# A nanobody against a nucleotidyltransferase substrate binding protein-like protein

The target was a nucleotidyltransferase substrate binding protein-like protein, possibly a single domain of it. The site lay on a helical face that mixed polar glutamines with nonpolar side chains.

Target sequence: MSEDIRWLQRFDHFKKAYAQLQEALQLMSERELSNIEKQGSIQAFEFTYELAWNVLRDYLIWQGIESVSGSRDAIRESFKRELISDGHAWLAMLQDRNRTVHTYNEATANQIIEHLRTQYAQLFAEFVVTFQAKADEELAGF

Starting nanobody (VHH, 114 residues): QVQLVESGGGLVQAGGSLRLSCAASGSISNLLLIGWYRQAPGKQRELVAAIDSVGTAAYADSVKGRFTLSRDNAKNTVYLQMNSLKPEDTAVYYCNVLGLNDYWGQGTQVTVSS

Structure prediction before any mutation:
Amino acid sequence: MSEDIRWLQRFDHFKKAYAQLQEALQLMSERELSNIEKQGSIQAFEFTYELAWNVLRDYLIWQGIESVSGSRDAIRESFKRELISDGHAWLAMLQDRNRTVHTYNEATANQIIEHLRTQYAQLFAEFVVTFQAKADEELAGF
Amino acid sequence: QVQLVESGGGLVQAGGSLRLSCAASGSISNLLLIGWYRQAPGKQRELVAAIDSVGTAAYADSVKGRFTLSRDNAKNTVYLQMNSLKPEDTAVYYCNVLGLNDYWGQGTQVTVSS
Repeated sequence: MSEDIRWLQRFDHFKKAYAQLQEALQLMSERELSNIEKQGSIQAFEFTYELAWNVLRDYLIWQGIESVSGSRDAIRESFKRELISDGHAWLAMLQDRNRTVHTYNEATANQIIEHLRTQYAQLFAEFVVTFQAKADEELAGF
Repeated sequence: QVQLVESGGGLVQAGGSLRLSCAASGSISNLLLIGWYRQAPGKQRELVAAIDSVGTAAYADSVKGRFTLSRDNAKNTVYLQMNSLKPEDTAVYYCNVLGLNDYWGQGTQVTVSS
């Protein structure tokens, strides 16, 4: 059954993570976030991004592309194959994800939250349209 | 469990415009990715646009620059503004929650004559 296809399972998990990130985005549009909410928003971004690049990697592997080893490779190959339209912006997400790994810093969190609101939310919306269309196409064969 | 009802379809000449509405039975301000799909006769249903909880929208290449999504949370409604319509846009249009809802409404017919 199609539910055994790894990138489809990963994409389902991505959609759940993205829904949680959308809670944070909506809250940001209504009021200033508390420090706990900022930390949660960063975590939601991290998780959503991690699942997104793994969907890219799993999809590429499923298409027969063997040597995808990490998020940078997945992003570059995806841009080459027009699975994503803005490889530079996706690499900026990678950079911001890396900034959250070592030490929580409120100034860094504020910058990432601003990038999320002004740039990254659009990338995830485009990603959803692209991969939902691919998921629908795969499932329609049943 | 959100129920969605499509309206606003009709017959229009090429180059014309239509505005479709997707009315929800409950609040759409929470968590939901609302998508517009279309299905032409003999073809599979395809996603053409999606909008997130804060109004961020994305579009399939075939409709970029011509279609615009918006949402009105006070009215629990998502709108699809379709401009510069082409005969290939002829289809039944549906809205749904991406990946979370198996229910499909009756849709709304859009017919674009040359």

All structures and binding effects described here were inferred by computation, not observed. Residues are numbered sequentially along each chain, without an antibody numbering scheme. Each design was compared with its parent, the best design up to that point.

## CDR1 and CDR2 on the helical face

The first replacement, p.Thr56Ile, changed a CDR2 threonine that rested against target Gln122. The predicted effect was lower affinity, and it was not kept. Isoleucine touched target Ala121 as well as Gln122, but lacked the hydroxyl, which may have suited the glutamine and surrounding water.

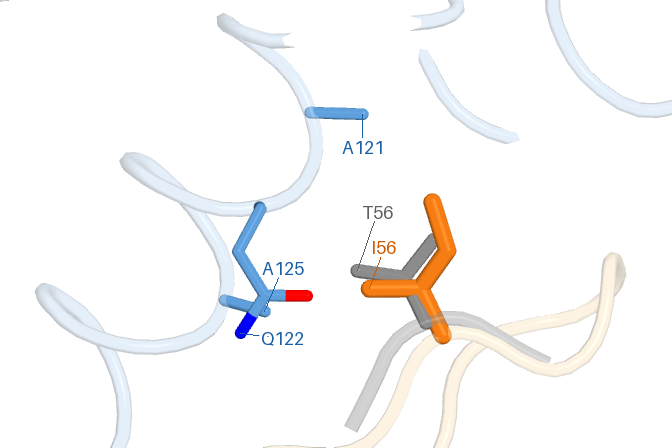
p.Thr56Ile beside target Ala121, Gln122 and Ala125, with the old side chain gray, the new one orange and target residues blue. These views use one predicted model apiece and draw its polar contacts as dashes; a bond that most other predictions lack is treated as absent in the text.

The pair p.Leu31Tyr/p.Asp52Ile replaced a CDR1 leucine without steady target contact and a CDR2 aspartate lying against target Gln22. It made for a much worse predicted binder and was discarded. The complex could not be modelled with confidence, leaving no contacts to show which replacement was responsible.

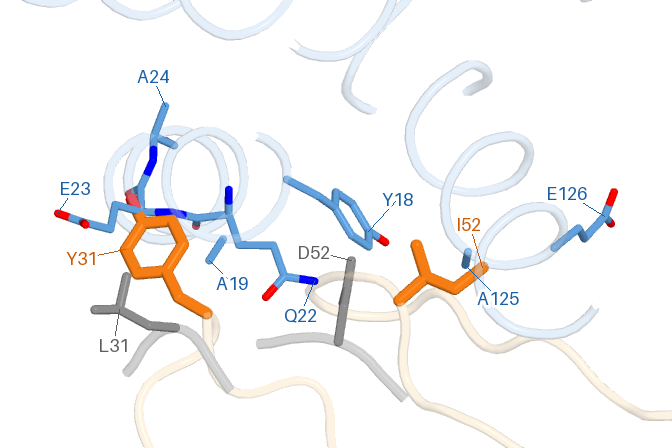
p.Leu31Tyr/p.Asp52Ile laid onto the parent's pose, near target Tyr18, Gln22, Glu23 and Glu126.

In CDR1, p.Leu33Ile altered a side chain that met target Tyr18 and Val128. The modelling judged it beneficial for binding, and this design became the parent. Isoleucine kept Tyr18, while binder Leu98 took up Val128 and binder Leu31 reached target Gln22, although binder Ser53 lost a hydrogen bond to that glutamine's backbone. Branching closer to the main chain may have let the surrounding loops settle better.

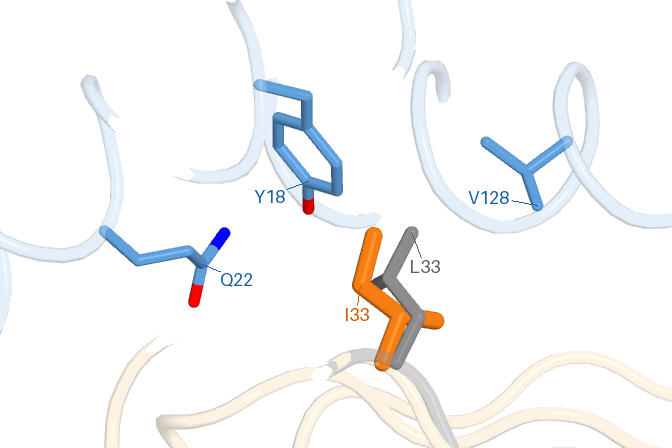
p.Leu33Ile with target Tyr18, Gln22 and Val128.

Next, p.Asp52Ala shortened the CDR2 aspartate, which in the new parent both touched and hydrogen-bonded to target Gln22. Predicted recognition of the target was much poorer, so aspartate stayed. Alanine still touched Gln22 but could not make the bond, and binder Ser53 and Leu31 lost interactions with the same glutamine. The carboxylate probably helped organize its neighbours.

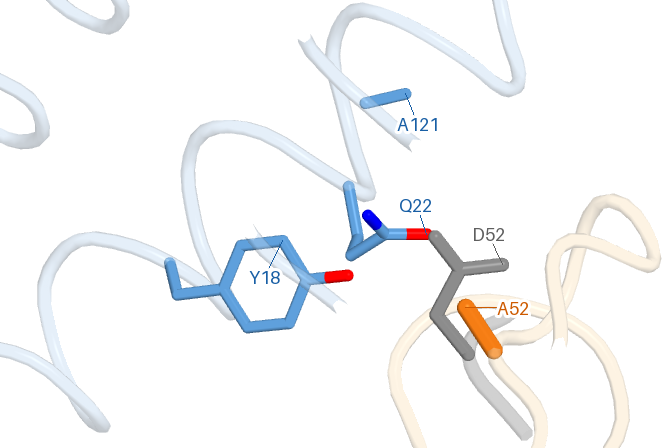
p.Asp52Ala with target Tyr18, Gln22 and Ala121.

## The flanking loops and CDR2

The design p.Leu31Phe/p.Gly99Leu changed a CDR1 leucine lying on target Gln22 and Glu23, and a CDR3 glycine that only grazed target Lys15 and Gln132. Together they raised predicted affinity, and both were carried forward. Phe31 lay against target Gln26, Leu99 covered target Lys15 and Ala19, and binder Ser53 regained its bond to the Gln22 backbone. Extra nonpolar coverage was a plausible reason, though neither replacement was tried alone.

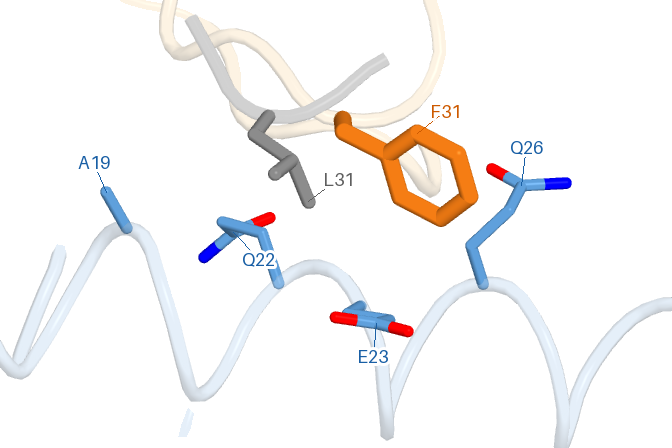
p.Leu31Phe with target Ala19, Gln22, Glu23 and Gln26.

With p.Ala58Ser, a hydroxyl was added to a CDR2 alanine nestled among target Ala125, Glu126 and Val129. This made for a far worse binder in the prediction and was dropped. Serine had the same neighbours, so the contacts there did not explain the loss. A hydroxyl may have been costly to bury in this largely nonpolar spot.

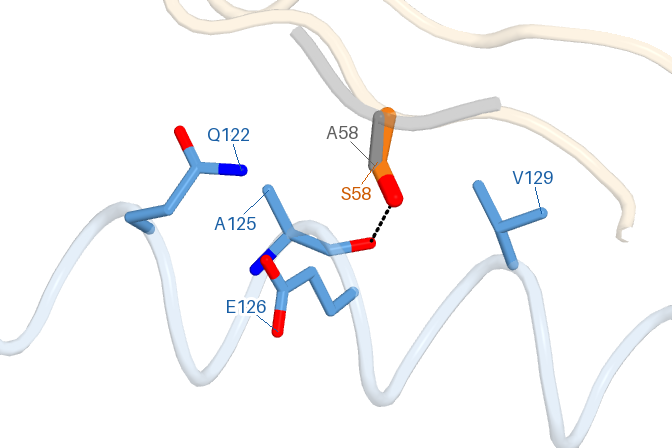
p.Ala58Ser with target Gln122, Ala125, Glu126 and Val129.

The replacement p.Ser53Asn involved a CDR2 serine that sat against target Gln22 and hydrogen-bonded to both its side chain and its backbone. It was predicted to be strongly detrimental to binding, and serine was retained. Asparagine bonded to target Gln26 but held Gln22 only through its own backbone. The longer side chain apparently could not reproduce serine's close fit.

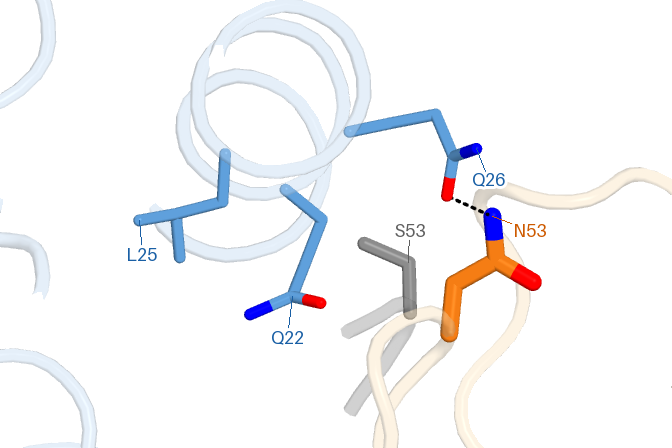
p.Ser53Asn with target Gln22, Leu25 and Gln26.

In CDR1, p.Asn30Asp put a charge on a residue that just brushed target Gln26. Modelled recognition was essentially intact, and the parent stood. Aspartate made no steady contact, suggesting that this position faced mostly solvent.

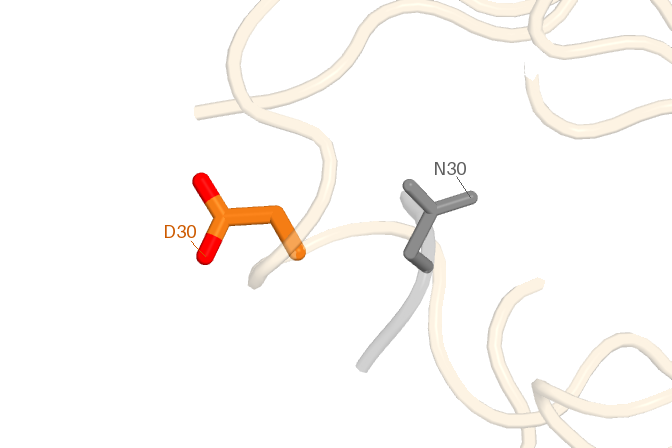
p.Asn30Asp with the parent laid onto the new pose and no target residue close enough to be drawn.

Another acidic replacement, p.Thr56Asp, went into CDR2 where threonine met target Gln122. It sharply lowered predicted affinity and was rejected. No reliable pose emerged, so contacts offered no explanation. One possibility was the cost of pulling a carboxylate partly out of water against the helix.

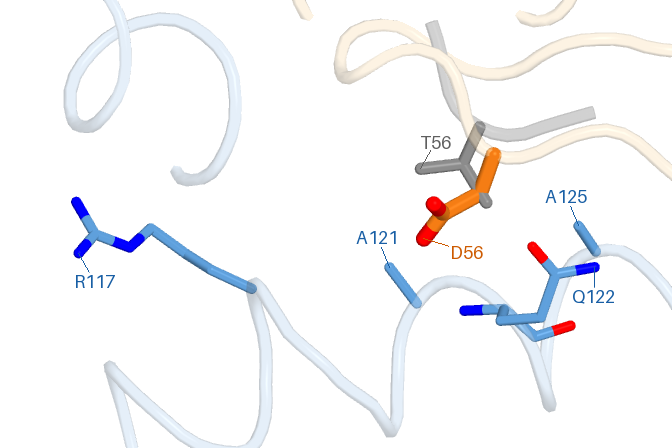
p.Thr56Asp laid onto the parent's pose, with target Arg117, Ala121, Gln122 and Ala125.

The pair p.Phe31Trp/p.Leu99Lys changed the CDR1 ring on target Gln26 and the CDR3 leucine on target Lys15 and Ala19. It made for a worse predicted binder, and neither replacement was kept. Trp31 found no steady partner, and Lys99 lay against target Lys16 and Ala19. Lost ring contact or repulsion between lysines could each have contributed.

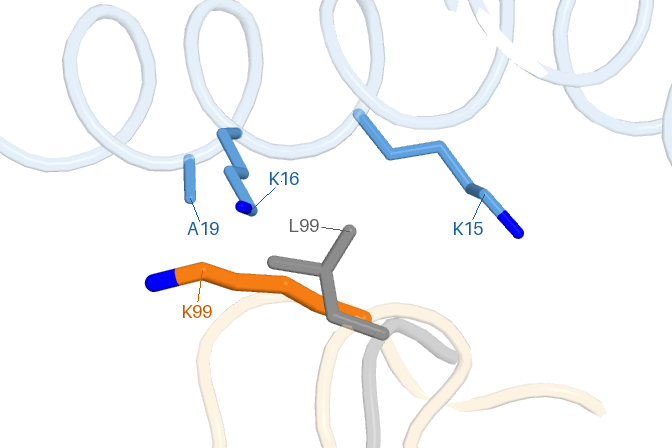
p.Leu99Lys with target Lys15, Lys16 and Ala19.

In p.Phe31Leu/p.Ser53Arg, the phenylalanine on target Gln26 reverted to leucine, and the serine bonded to target Gln22 became arginine. The combination was computed to be very detrimental to binding and was set aside. Leu31 had no steady contact. Arg53 stretched over target Gln22, Glu23 and Gln26 but, like asparagine, kept only the bond from its own backbone. This suggested a need for serine, although the reversion could have shared the blame.

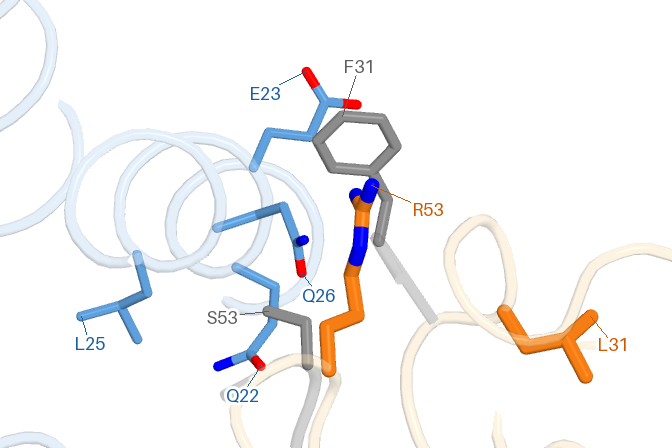
p.Phe31Leu/p.Ser53Arg with target Gln22, Glu23, Leu25 and Gln26.

## The end of CDR1 and the CDR2 hairpin

The replacement p.Ile33Val trimmed one carbon from the CDR1 residue now touching target Tyr18, Ala19 and Gln22. Predicted recognition was better, and the design became the parent. Valine kept only Gln22, but binder Leu99 reached target Tyr18, and framework Tyr37 met and hydrogen-bonded to target Asp136. Binder Leu98 let go of target Val128. The smaller side chain may have allowed the nanobody to seat more closely elsewhere.

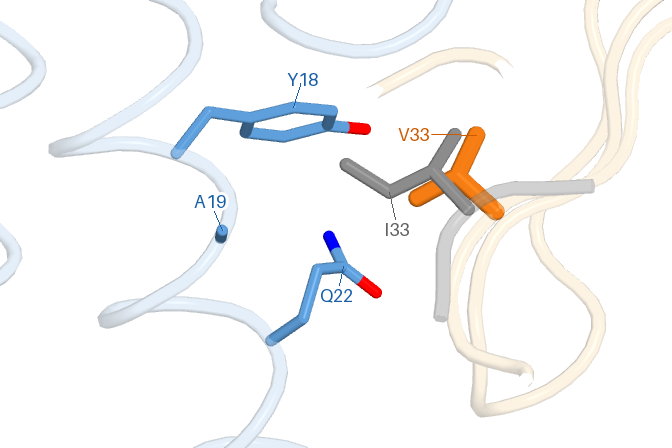
p.Ile33Val with target Tyr18, Ala19 and Gln22.

With p.Asp52Ser, a small, neutral polar residue replaced the CDR2 aspartate lying against target Gln22. Predicted affinity fell steeply, and the parent was unchanged. The pose shifted: serine touched target Gln122 instead, binder Val33 left Gln22, and binder Tyr37 left target Asp136. As with alanine, removing the carboxylate seemed to unsettle the arrangement around Gln22.

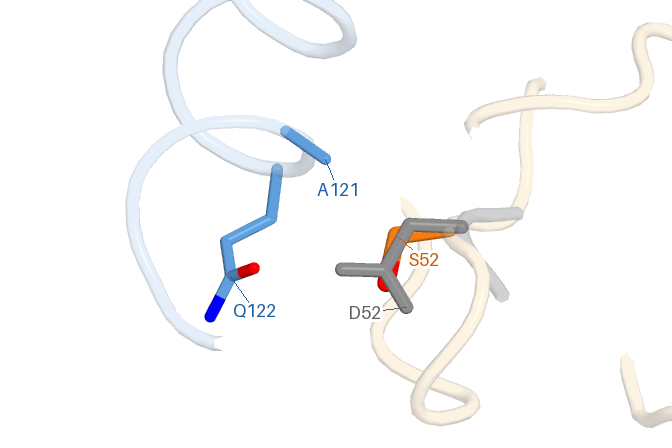
p.Asp52Ser with the parent laid onto the new pose, beside target Ala121 and Gln122.

Then p.Thr56Asn put an amide in place of the CDR2 threonine, which by now touched target Ala121 and Gln122. It made for a practically unchanged predicted binder, and threonine stayed. Asparagine kept both contacts. Set beside isoleucine and aspartate, it suggested that the position preferred a polar but uncharged side chain.

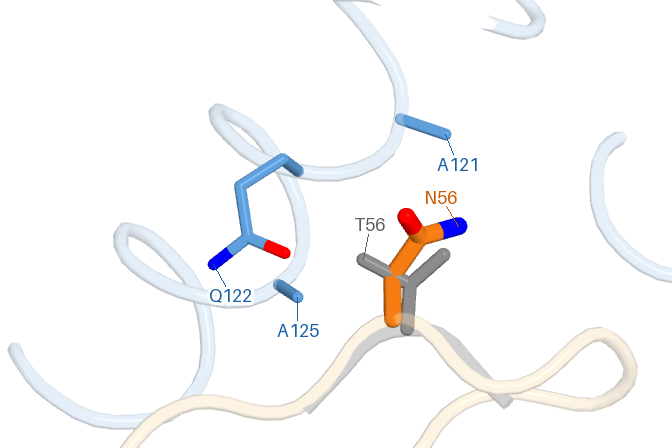
p.Thr56Asn with target Ala121, Gln122 and Ala125.

## CDR3 and the adjoining CDR1 residues

In CDR3, p.Leu99Asn replaced the leucine spanning target Lys15, Tyr18 and Ala19. It was predicted to be detrimental to binding and was not adopted. Asparagine retained only Lys15, and binder Tyr37 lost target Asp136. Although similar in size to leucine, the amide was probably a poor partner for a ring and a methyl group.

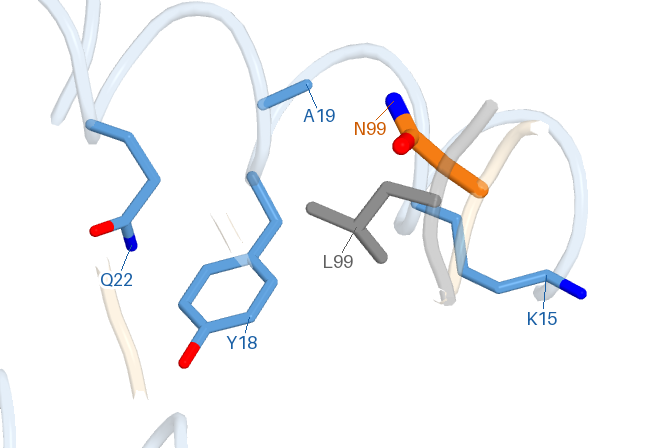
p.Leu99Asn with target Lys15, Tyr18, Ala19 and Gln22.

The replacement p.Leu99Pro changed the same leucine on the same three target residues. Modelled recognition was poorer, so leucine remained. Proline touched target Lys15 and Lys16 but missed Tyr18 and Ala19, and binder Tyr37 again lost target Asp136. Nonpolar character alone seemed insufficient without leucine's reach, and proline may also have constrained the loop.

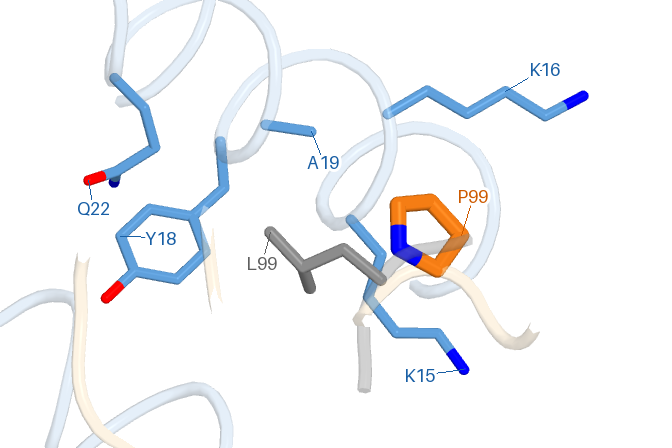
p.Leu99Pro with target Lys15, Lys16, Tyr18, Ala19 and Gln22.

The pair p.Leu32Tyr/p.Leu98Phe introduced rings at a CDR1 leucine on target Gln22 and a CDR3 leucine that skimmed target Val128 and Gln132. It lowered predicted affinity, and both leucines were kept. Tyr32 added target Gln26, and Phe98 pressed on target Lys15, Val128 and Gln132. However, binder Tyr37 lost target Asp136 and binder Thr56 lost target Ala121. Either ring may have propped the surfaces apart.

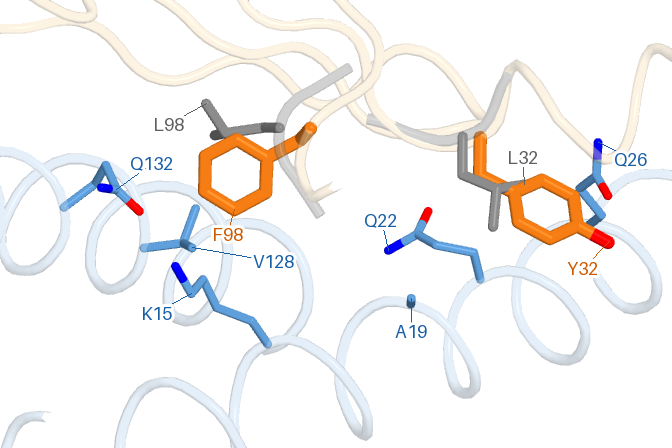
p.Leu32Tyr/p.Leu98Phe with target Lys15, Ala19, Gln22, Gln26, Val128 and Gln132.

The replacement p.Val33Thr swapped a methyl for a hydroxyl on the CDR1 valine touching target Gln22. It made for a much worse predicted binder and was discarded. Threonine only grazed target Tyr18 and Gln22, binder Ser53 sat less snugly against Gln22, and binder Tyr37 lost target Asp136. Since the shapes were nearly identical, polarity was the likely cause.

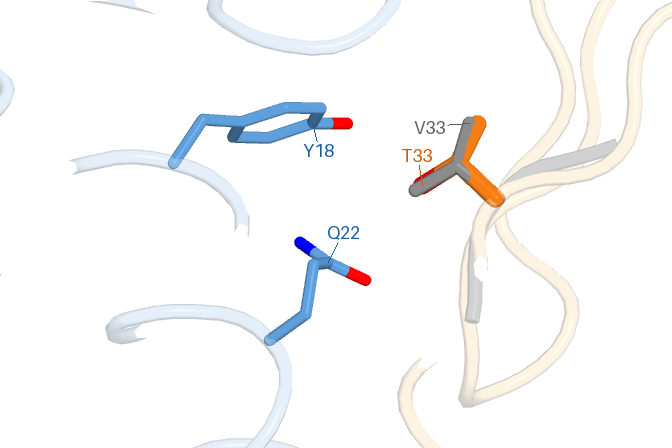
p.Val33Thr with target Tyr18 and Gln22.

## The assembled interface

The best design overall was the one produced by p.Ile33Val, which differed from the start by p.Leu31Phe/p.Leu33Val/p.Gly99Leu. It was predicted to bind far better than the starting nanobody, with a confidently modelled interface.

Final sequence: QVQLVESGGGLVQAGGSLRLSCAASGSISNFLVIGWYRQAPGKQRELVAAIDSVGTAAYADSVKGRFTLSRDNAKNTVYLQMNSLKPEDTAVYYCNVLLLNDYWGQGTQVTVSS

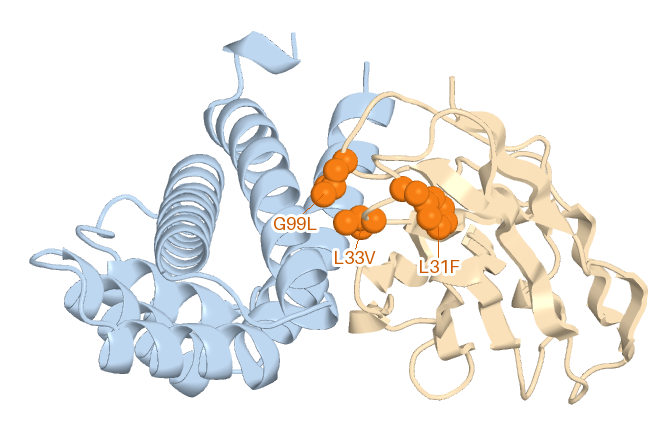
The whole final complex, with the target pale blue, the binder pale orange and side chains that differ from the start as orange spheres.

## What the target wanted from a binder

The predictions favored a close fit around target Gln22, supplied by binder Leu32, Val33, Asp52 and Ser53. Aspartate at 52 and the small hydrogen-bonding serine at 53 outperformed every alternative tried. Position 33 did best with a small, branched, nonpolar side chain: valine over isoleucine over leucine, with threonine strongly disfavored.

Along the stretch from target Ala121 to Val129, the predictions favored neutral polar threonine or asparagine at binder position 56 and alanine at 58. In CDR3, they favored leucine at 99, covering target Lys15, Tyr18 and Ala19. Binder Phe31 arrived together with that leucine and had no steady contact in the final model, so its own value remained uncertain.

Several binder contacts were never varied directly: Val54 on target Leu25, the Ala57 backbone bond to target Gln122, Leu47 on target Val129 and Gln132, and Tyr37 bonded to target Asp136. That last bond was missing from several weaker designs, though its contribution was not isolated.

The predictions argued against hydroxyls at binder positions 33 and 58, larger residues at 53, isoleucine or aspartate at 56, asparagine or proline at 99, and paired aromatic rings at 32 and 98. Touching more of the target did not by itself improve predicted binding.